# Nanobody variants against a Pseudonocardia glyoxalase-like protein

The target is a glyoxalase-like domain-containing protein from Pseudonocardia.

Target sequence: MLELDHLIAFLPGPPEPPDGLLLDDGTRHVGQGTRNRRIVFARHYVELLWIDEPEVERASGLGFAARCARTAYPFGIVLRGTLPEGRFRRYTVPNGPTLAVHEGDPDMPFLAVAELSDAQLTGLAHRPGPPHPGGATGIVATRLTGAVPPGPTLPGLSITPDGAPSLRLLLDSGPPLVLS

Starting nanobody, numbered sequentially along the chain: QVQLQESGGGLVQAGGSLRLSCAASGRTISNFSVGWYRQAPGKEREFVATIHGRGSIYYADSVKGRFTISRDNAKNTVYLQMNSLKPEDTAVYYCAAWMVEELWSFGLSFDILLYWGQGTQVTVSS

Predicted complex (target, then binder):
Amino acid sequence: MLELDHLIAFLPGPPEPPDGLLLDDGTRHVGQGTRNRRIVFARHYVELLWIDEPEVERASGLGFAARCARTAYPFGIVLRGTLPEGRFRRYTVPNGPTLAVHEGDPDMPFLAVAELSDAQLTGLAHRPGPPHPGGATGIVATRLTGAVPPGPTLPGLSITPDGAPSLRLLLDSGPPLVLS
Amino acid sequence: QVQLQESGGGLVQAGGSLRLSCAASGRTISNFSVGWYRQAPGKEREFVATIHGRGSIYYADSVKGRFTISRDNAKNTVYLQMNSLKPEDTAVYYCAAWMVEELWSFGLSFDILLYWGQGTQVTVSS
């Protein structure tokens, strides 16, 4: 079983809340050199990420600075479940889990997999987040444009090379979230 | 483990003011986002305002310029100052405190802590 865990938007700096959506206070990823704020739903979230400590981030080897600067594709996908076919390397989040990071090109989305068994997936709590002003409680579909597809596919996830880089989320209520 | 108690509601004439309090016990909420929501009879609950643990603030358009949210961490309390009240502001007002907690020791990538108060009635008469 394989499902969406979260999406990443790589930003030049701290975000403002999108219309109709709340951000959390976020996390400083000590040892990765990044910070985030998140739009949180019960099953998924959107991580809005920027560089906090450039030299630390460079040492991580994740290449996030280039994505934040838009010299690489500025969106990412984190999946959970069974590792799909492809080339992956291990990355251990400092004081956190080990992820399988896809060895893709800079014009692909960042892709990582949190490996969980089917029992672990079905055991996740999926507690509701705060009510968003626009009424949304979840993501119905995700569309990435301007990206070379990295291979893995999921229901409700579309990755196409056409157009400029963008992330479009169809929400269960309210207008779509569009990040460019 | 967090209990939220709203107070300060009541009956007020249009154009009047009220200050609502959301007092937390059991745990400090200084690093939580705290929001106010309201629900009028026969309507869905709607967002009013939020203040984040780091101090950023967001208001619904319908209350901008009239309502002010603030936080007093020493009292573990969040306030909603409501000025220039209108009959349309009549509702039960609820506070909610929330944060994302990363639970690495349990194999989960994150968890959501969300607590609600029981509500306080605000009635604005014309």

All structures and outcomes here are computed predictions, not laboratory measurements.

## 1. Leu114→Phe

Binder Leu114, in CDR3, only grazes target Pro128 and Gly129. The prediction is that Leu114→Phe may render the binder far more potent than the starting design, and the mutation is carried forward.

Phe114 lies against the target's Pro128–Pro130 loop, and the binder shifts position. A broad aromatic ring probably covers proline rings and exposed glycine backbone better than leucine does.

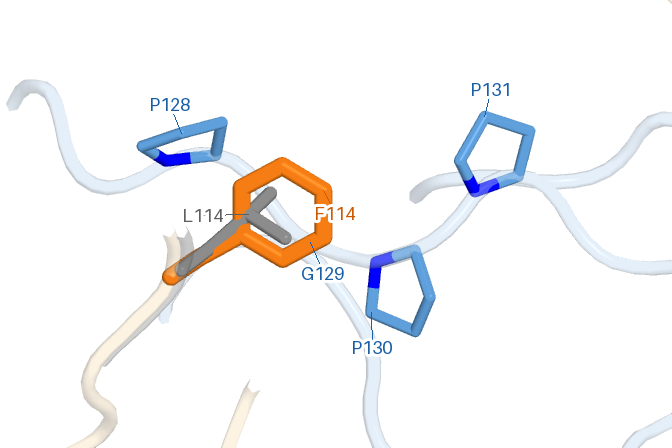
Leu114→Phe by target Pro128–Pro131, with the old binder overlaid on the new pose (old side chain gray, new orange, target blue). In every panel, a dashed line is a polar contact in that particular model; a bond that most other predictions lack is treated as absent in the text.

## 2. Arg54→Gly and Phe110→Pro

In CDR2, binder Arg54 hydrogen-bonds to target Asp25 but sits near the like-charged Arg35. In CDR3, binder Phe110 contacts target Pro97, Ala114 and Leu116. This variant is predicted to engage the target far less tightly than the best design so far.

In a shifted pose, Gly54 keeps only a backbone hydrogen bond to Asp25, and Pro110 meets target Tyr45. Lost side-chain packing at either position could be responsible.

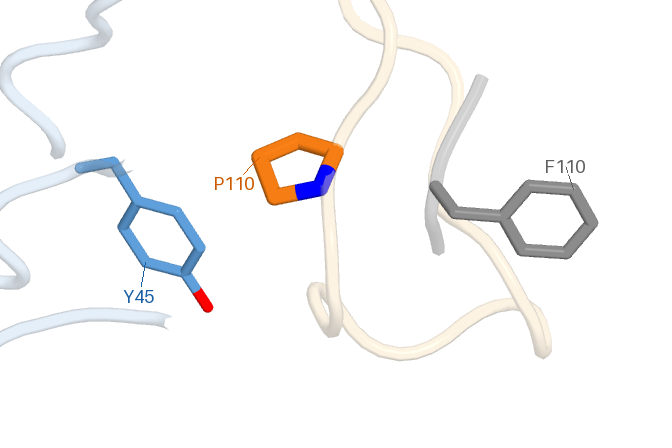
Phe110→Pro by target Tyr45, with the old binder overlaid on the new pose.

## 3. Ser56→Lys and Trp104→Val

Binder Ser56 (CDR2) hydrogen-bonds to target Asp25, and binder Trp104 (CDR3) rests on target Val93. As a result of these mutations, much predicted affinity is lost.

The variant cannot be placed reliably on the target. Lysine may be too long to replace serine's hydrogen bond, or valine too small to replace the indole ring.

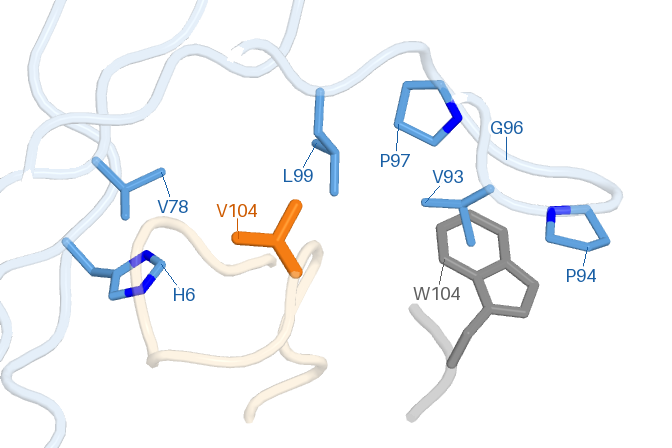
Trp104→Val overlaid on the earlier pose, near target Val93, Pro94 and Pro97.

## 4. Tyr58→Arg and Val100→Leu

Binder Tyr58 (CDR2) touches target Leu22, while binder Val100 (CDR3) sits against target Arg38, Val40 and Tyr45. Modelling suggests that the pair may render the binder far less potent than the best design so far.

No dependable complex emerges. Arginine may be a poor neighbour for Leu22, or leucine may crowd the space that valine occupies.

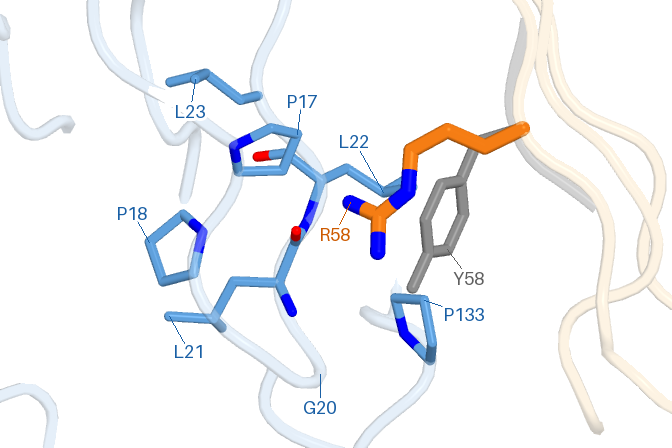
Tyr58→Arg overlaid on the earlier pose, near target Pro17, Leu22 and Pro133.

## 5. Val100→Tyr and Phe110→Pro

Binder Val100 contacts target strand residues Arg38, Val40 and Tyr45, and binder Phe110 covers target Pro97, Ala114 and Leu116. The binder bearing both mutations is expected to engage the target far less tightly than the best design so far.

Its placement is uncertain. Added bulk at 100 and a ring-constrained backbone at 110 are both plausible causes.

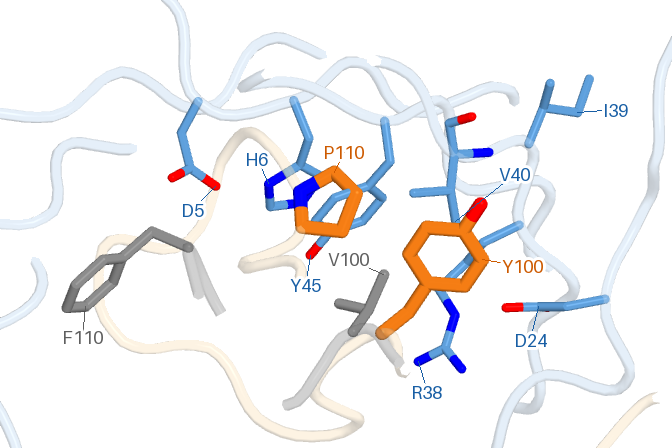
Val100→Tyr and Phe110→Pro overlaid on the earlier pose, near target Arg38, Val40 and Tyr45.

## 6. Val100→Phe and Ser109→Leu

Binder Val100 lies on target Arg38, Val40 and Tyr45, and the backbone of binder Ser109 (CDR3) hydrogen-bonds to that tyrosine. With these mutations, computed affinity falls steeply.

Phe100 keeps valine's partners and Leu109 reaches target Arg80, Pro97 and Leu116, but CDR2 loses some contacts with target Asp25. The larger CDR3 side chains may be accommodated at CDR2's expense.

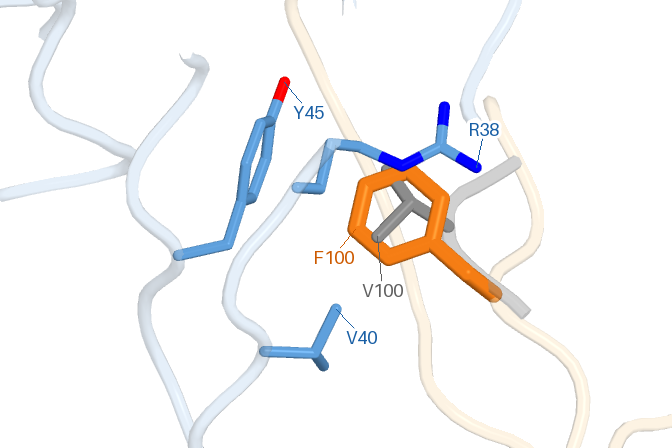
Val100→Phe beside target Arg38, Val40 and Tyr45.

## 7. Arg54→Asn and Trp104→Gly

Binder Arg54 packs against and hydrogen-bonds to target Asp25, while binder Trp104 contacts target Val93. These mutations are predicted to leave the binder far less potent than the best design so far.

Asn54 retains only a backbone bond to Asp25, binder Gly55 and Ser56 lose theirs, and Gly104 makes no lasting contact. Any relief of repulsion from target Arg35 appears to be outweighed.

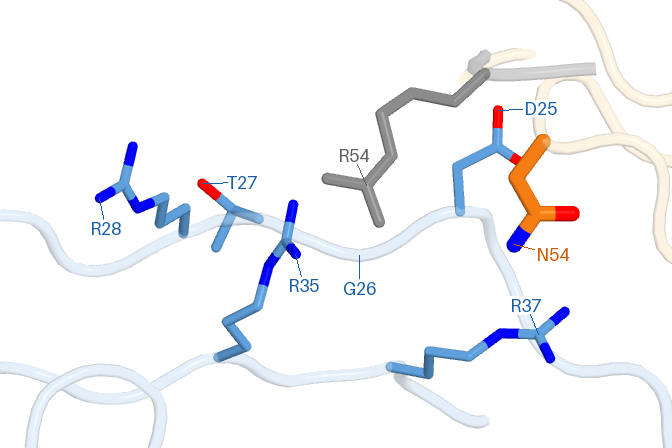
Arg54→Asn beside target Asp25, Arg35 and Arg37.

## 8. Gly107→Met and Ile112→His

In CDR3, binder Gly107 skims target His6, His29, Tyr45 and Glu47, while binder Ile112 nestles against target Val40, Arg43, His44 and Tyr45. The variant is modelled as engaging the target far less tightly than the best design so far.

It has no reliable binding pose. Methionine may lack room, or histidine may be too polar for isoleucine's site.

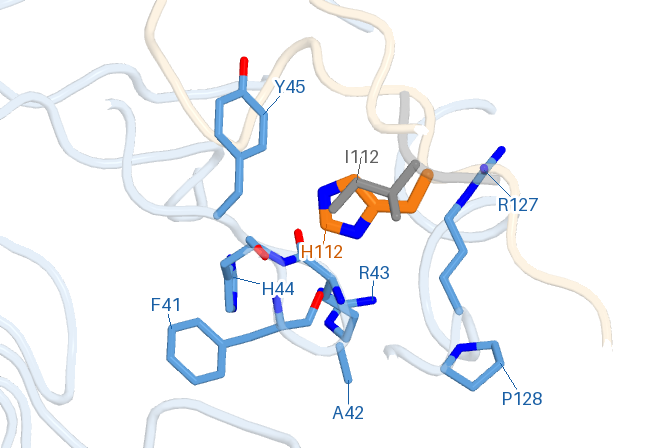
Ile112→His overlaid on the earlier pose, near target Phe41–Tyr45.

## 9. Ile112→Gln

This variant changes only binder Ile112, the neighbour of target Val40 and Arg43–Tyr45. As a result of Ile112→Gln, a large loss of affinity is predicted.

The complex is too uncertain to assign contacts. A flexible polar amide probably cannot replace branched hydrophobic packing here, which also fits the histidine variant.

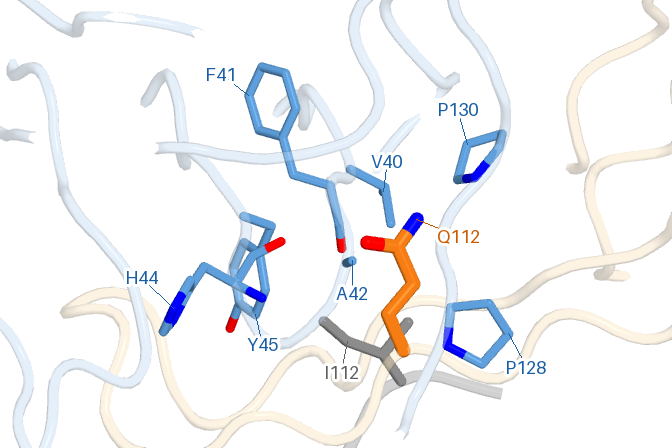
Ile112→Gln overlaid on the earlier pose, near target Val40, His44 and Tyr45.

## 10. Ser105→Tyr

Binder Ser105 (CDR3) lightly brushes target His29 and Gln32. According to the prediction, Ser105→Tyr may render the binder far less potent than the best design so far.

Tyr105 only grazes target Gln32 and Val93. Elsewhere, the binder loses some contacts with target Asp25 and Val40 and gains others with Tyr45 and Pro131. These changes do not clearly explain so large a drop.

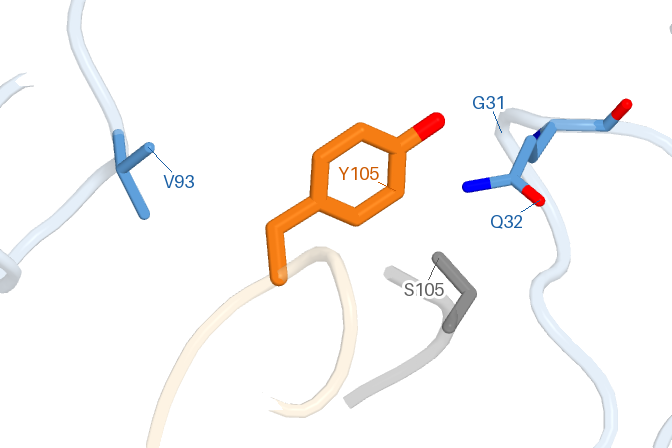
Ser105→Tyr by target Gly31, Gln32 and Val93, with the old binder overlaid on the new pose.

## 11. Trp98→Leu

Binder Trp98 (CDR3) spans target Leu22, Val40 and Pro130. The binder bearing Trp98→Leu is expected to engage the target far less tightly than the best design so far.

No trustworthy pose is found. Leucine is hydrophobic but probably too small to bridge these separate target segments.

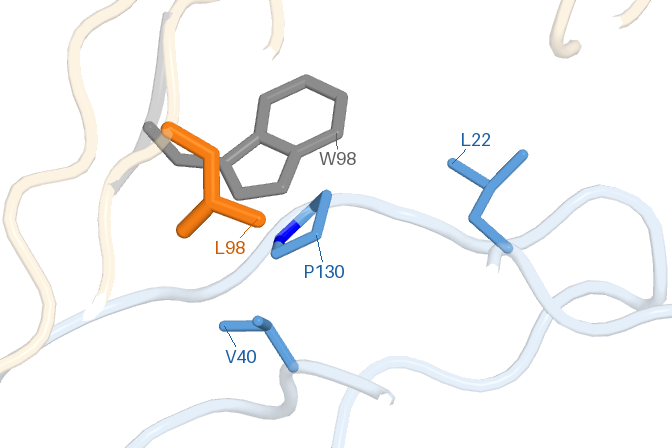
Trp98→Leu overlaid on the earlier pose, near target Leu22, Val40 and Pro130.

## 12. Tyr58→Gln and Asp111→Arg

Binder Tyr58 rests on target Leu22, and binder Asp111 (CDR3) forms a salt bridge with target Arg127. As a result of these mutations, predicted affinity is gained, and both are carried forward.

Gln58 contacts target Pro17 and Leu22 and hydrogen-bonds to the backbone of target Leu21 and Leu23. Arg111 loses the salt bridge and finds no stable partner. Glutamine's amide, well suited to an exposed loop backbone, offers a plausible explanation, but neither mutation is tested alone.

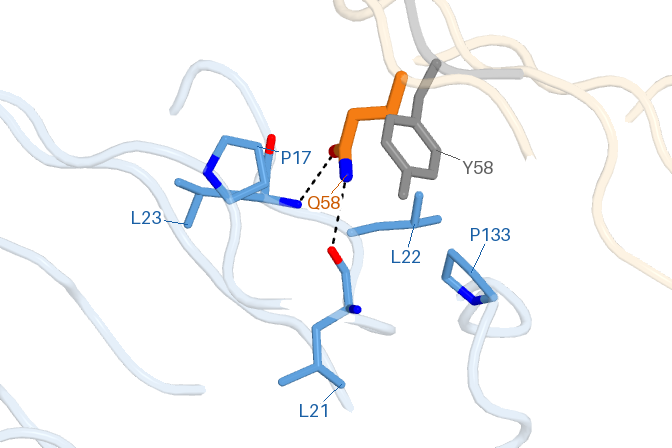
Tyr58→Gln beside target Pro17, Leu21–Leu23 and Pro133.

## 13. Phe110→Pro

Binder Phe110 now lies against target Arg43, His44 and Tyr45. Modelling indicates that Phe110→Pro may render the binder less potent than the best design so far.

Pro110 touches only Tyr45, and hydrogen bonds from binder Ser56 to target Asp25 and from binder Glu102 to target His29 are lost. Proline likely offers too little surface and may reshape CDR3.

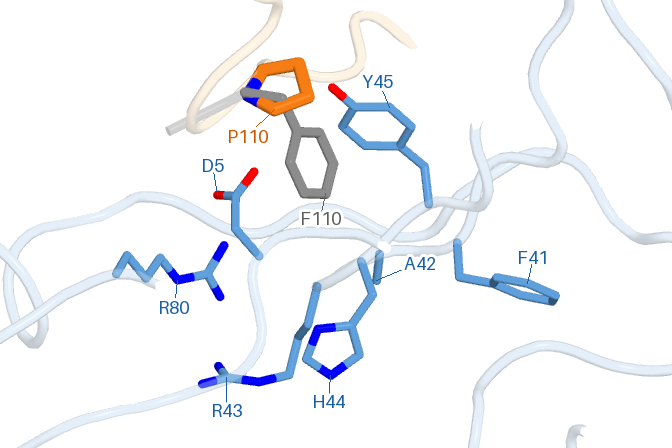
Phe110→Pro beside target Arg43, His44 and Tyr45.

## 14. Leu103→Ile and Phe110→Arg

Binder Leu103 (CDR3) makes marginal contact with target Pro97, while binder Phe110 covers target Arg43–Tyr45. This variant is predicted to engage the target less tightly than the best design so far.

Ile103 has no persistent contact. Arg110 keeps only Tyr45 and approaches target Arg80, so reduced packing and charge repulsion may both contribute, though the mutations are not separated.

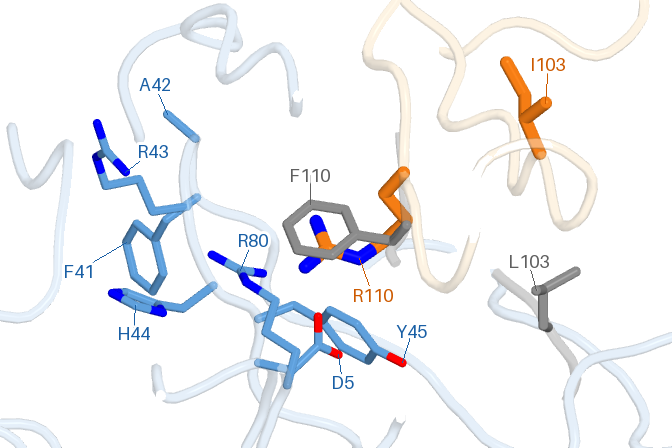
Phe110→Arg and Leu103→Ile, with target Arg43–Tyr45 and Arg80.

## 15. Thr50→Tyr

Binder Thr50 (CDR2) just reaches target Leu22. As a result of Thr50→Tyr, computed affinity is lost.

Tyr50 packs against Leu22, but binder His52 gives up its contacts with target Leu23 and hydrogen-bonds to target Asp25, while binder Arg54 loses its backbone bond to Asp25. The added ring probably displaces the rest of CDR2.

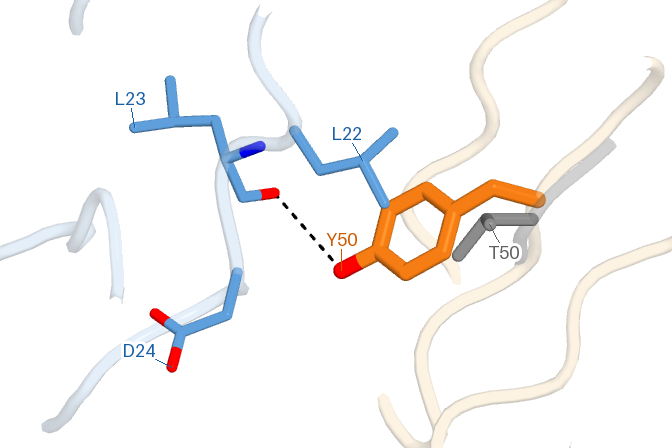
Thr50→Tyr beside target Leu22, Leu23 and Asp24.

## Best design and target preferences

The best design overall is variant 12, carrying Tyr58→Gln, Asp111→Arg and Leu114→Phe. It has a confidently modelled interface and is predicted to bind far more tightly than the starting nanobody.

Final sequence: QVQLQESGGGLVQAGGSLRLSCAASGRTISNFSVGWYRQAPGKEREFVATIHGRGSIQYADSVKGRFTISRDNAKNTVYLQMNSLKPEDTAVYYCAAWMVEELWSFGLSFRILFYWGQGTQVTVSS

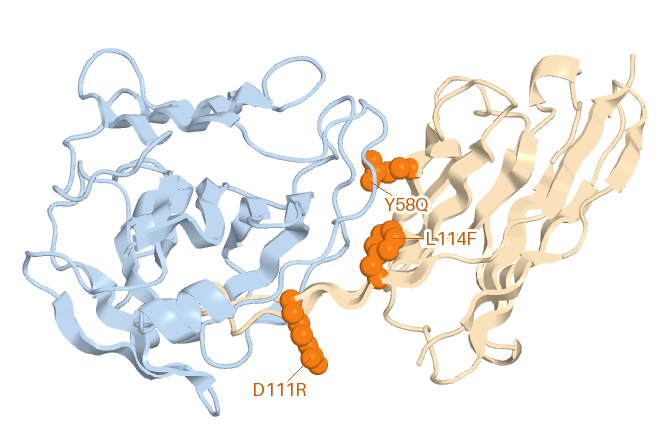
The final complex, with the target pale blue, the binder pale orange and the side chains changed from the start as orange spheres.

The predictions favor aromatic cover for the target's proline-rich loop at Pro128–Pro133. Binder Phe114 supplies the only gain traced to a single mutation, and framework Tyr37, Phe47 and Trp116 contact the same loop.

Elsewhere in CDR3, they favor hydrophobic side chains of particular shapes: a large Trp98 between target Leu22 and Pro130, an aliphatic Ile112 on target Val40, and an aromatic Phe110 along target Arg43–Tyr45. Paired mutations also suggest keeping binder Val100 compact and Trp104 large.

In CDR2, they favor hydrogen bonding to target Leu21–Asp25, through binder His52, Arg54–Ser56 and Gln58. The salt bridge from binder position 111 appears dispensable, at least alongside Gln58.

They disfavor tyrosine at binder positions 50 and 105, a smaller residue at 98, proline at 110 and polar residues at 112, along with added bulk that costs CDR2 its hydrogen bonds.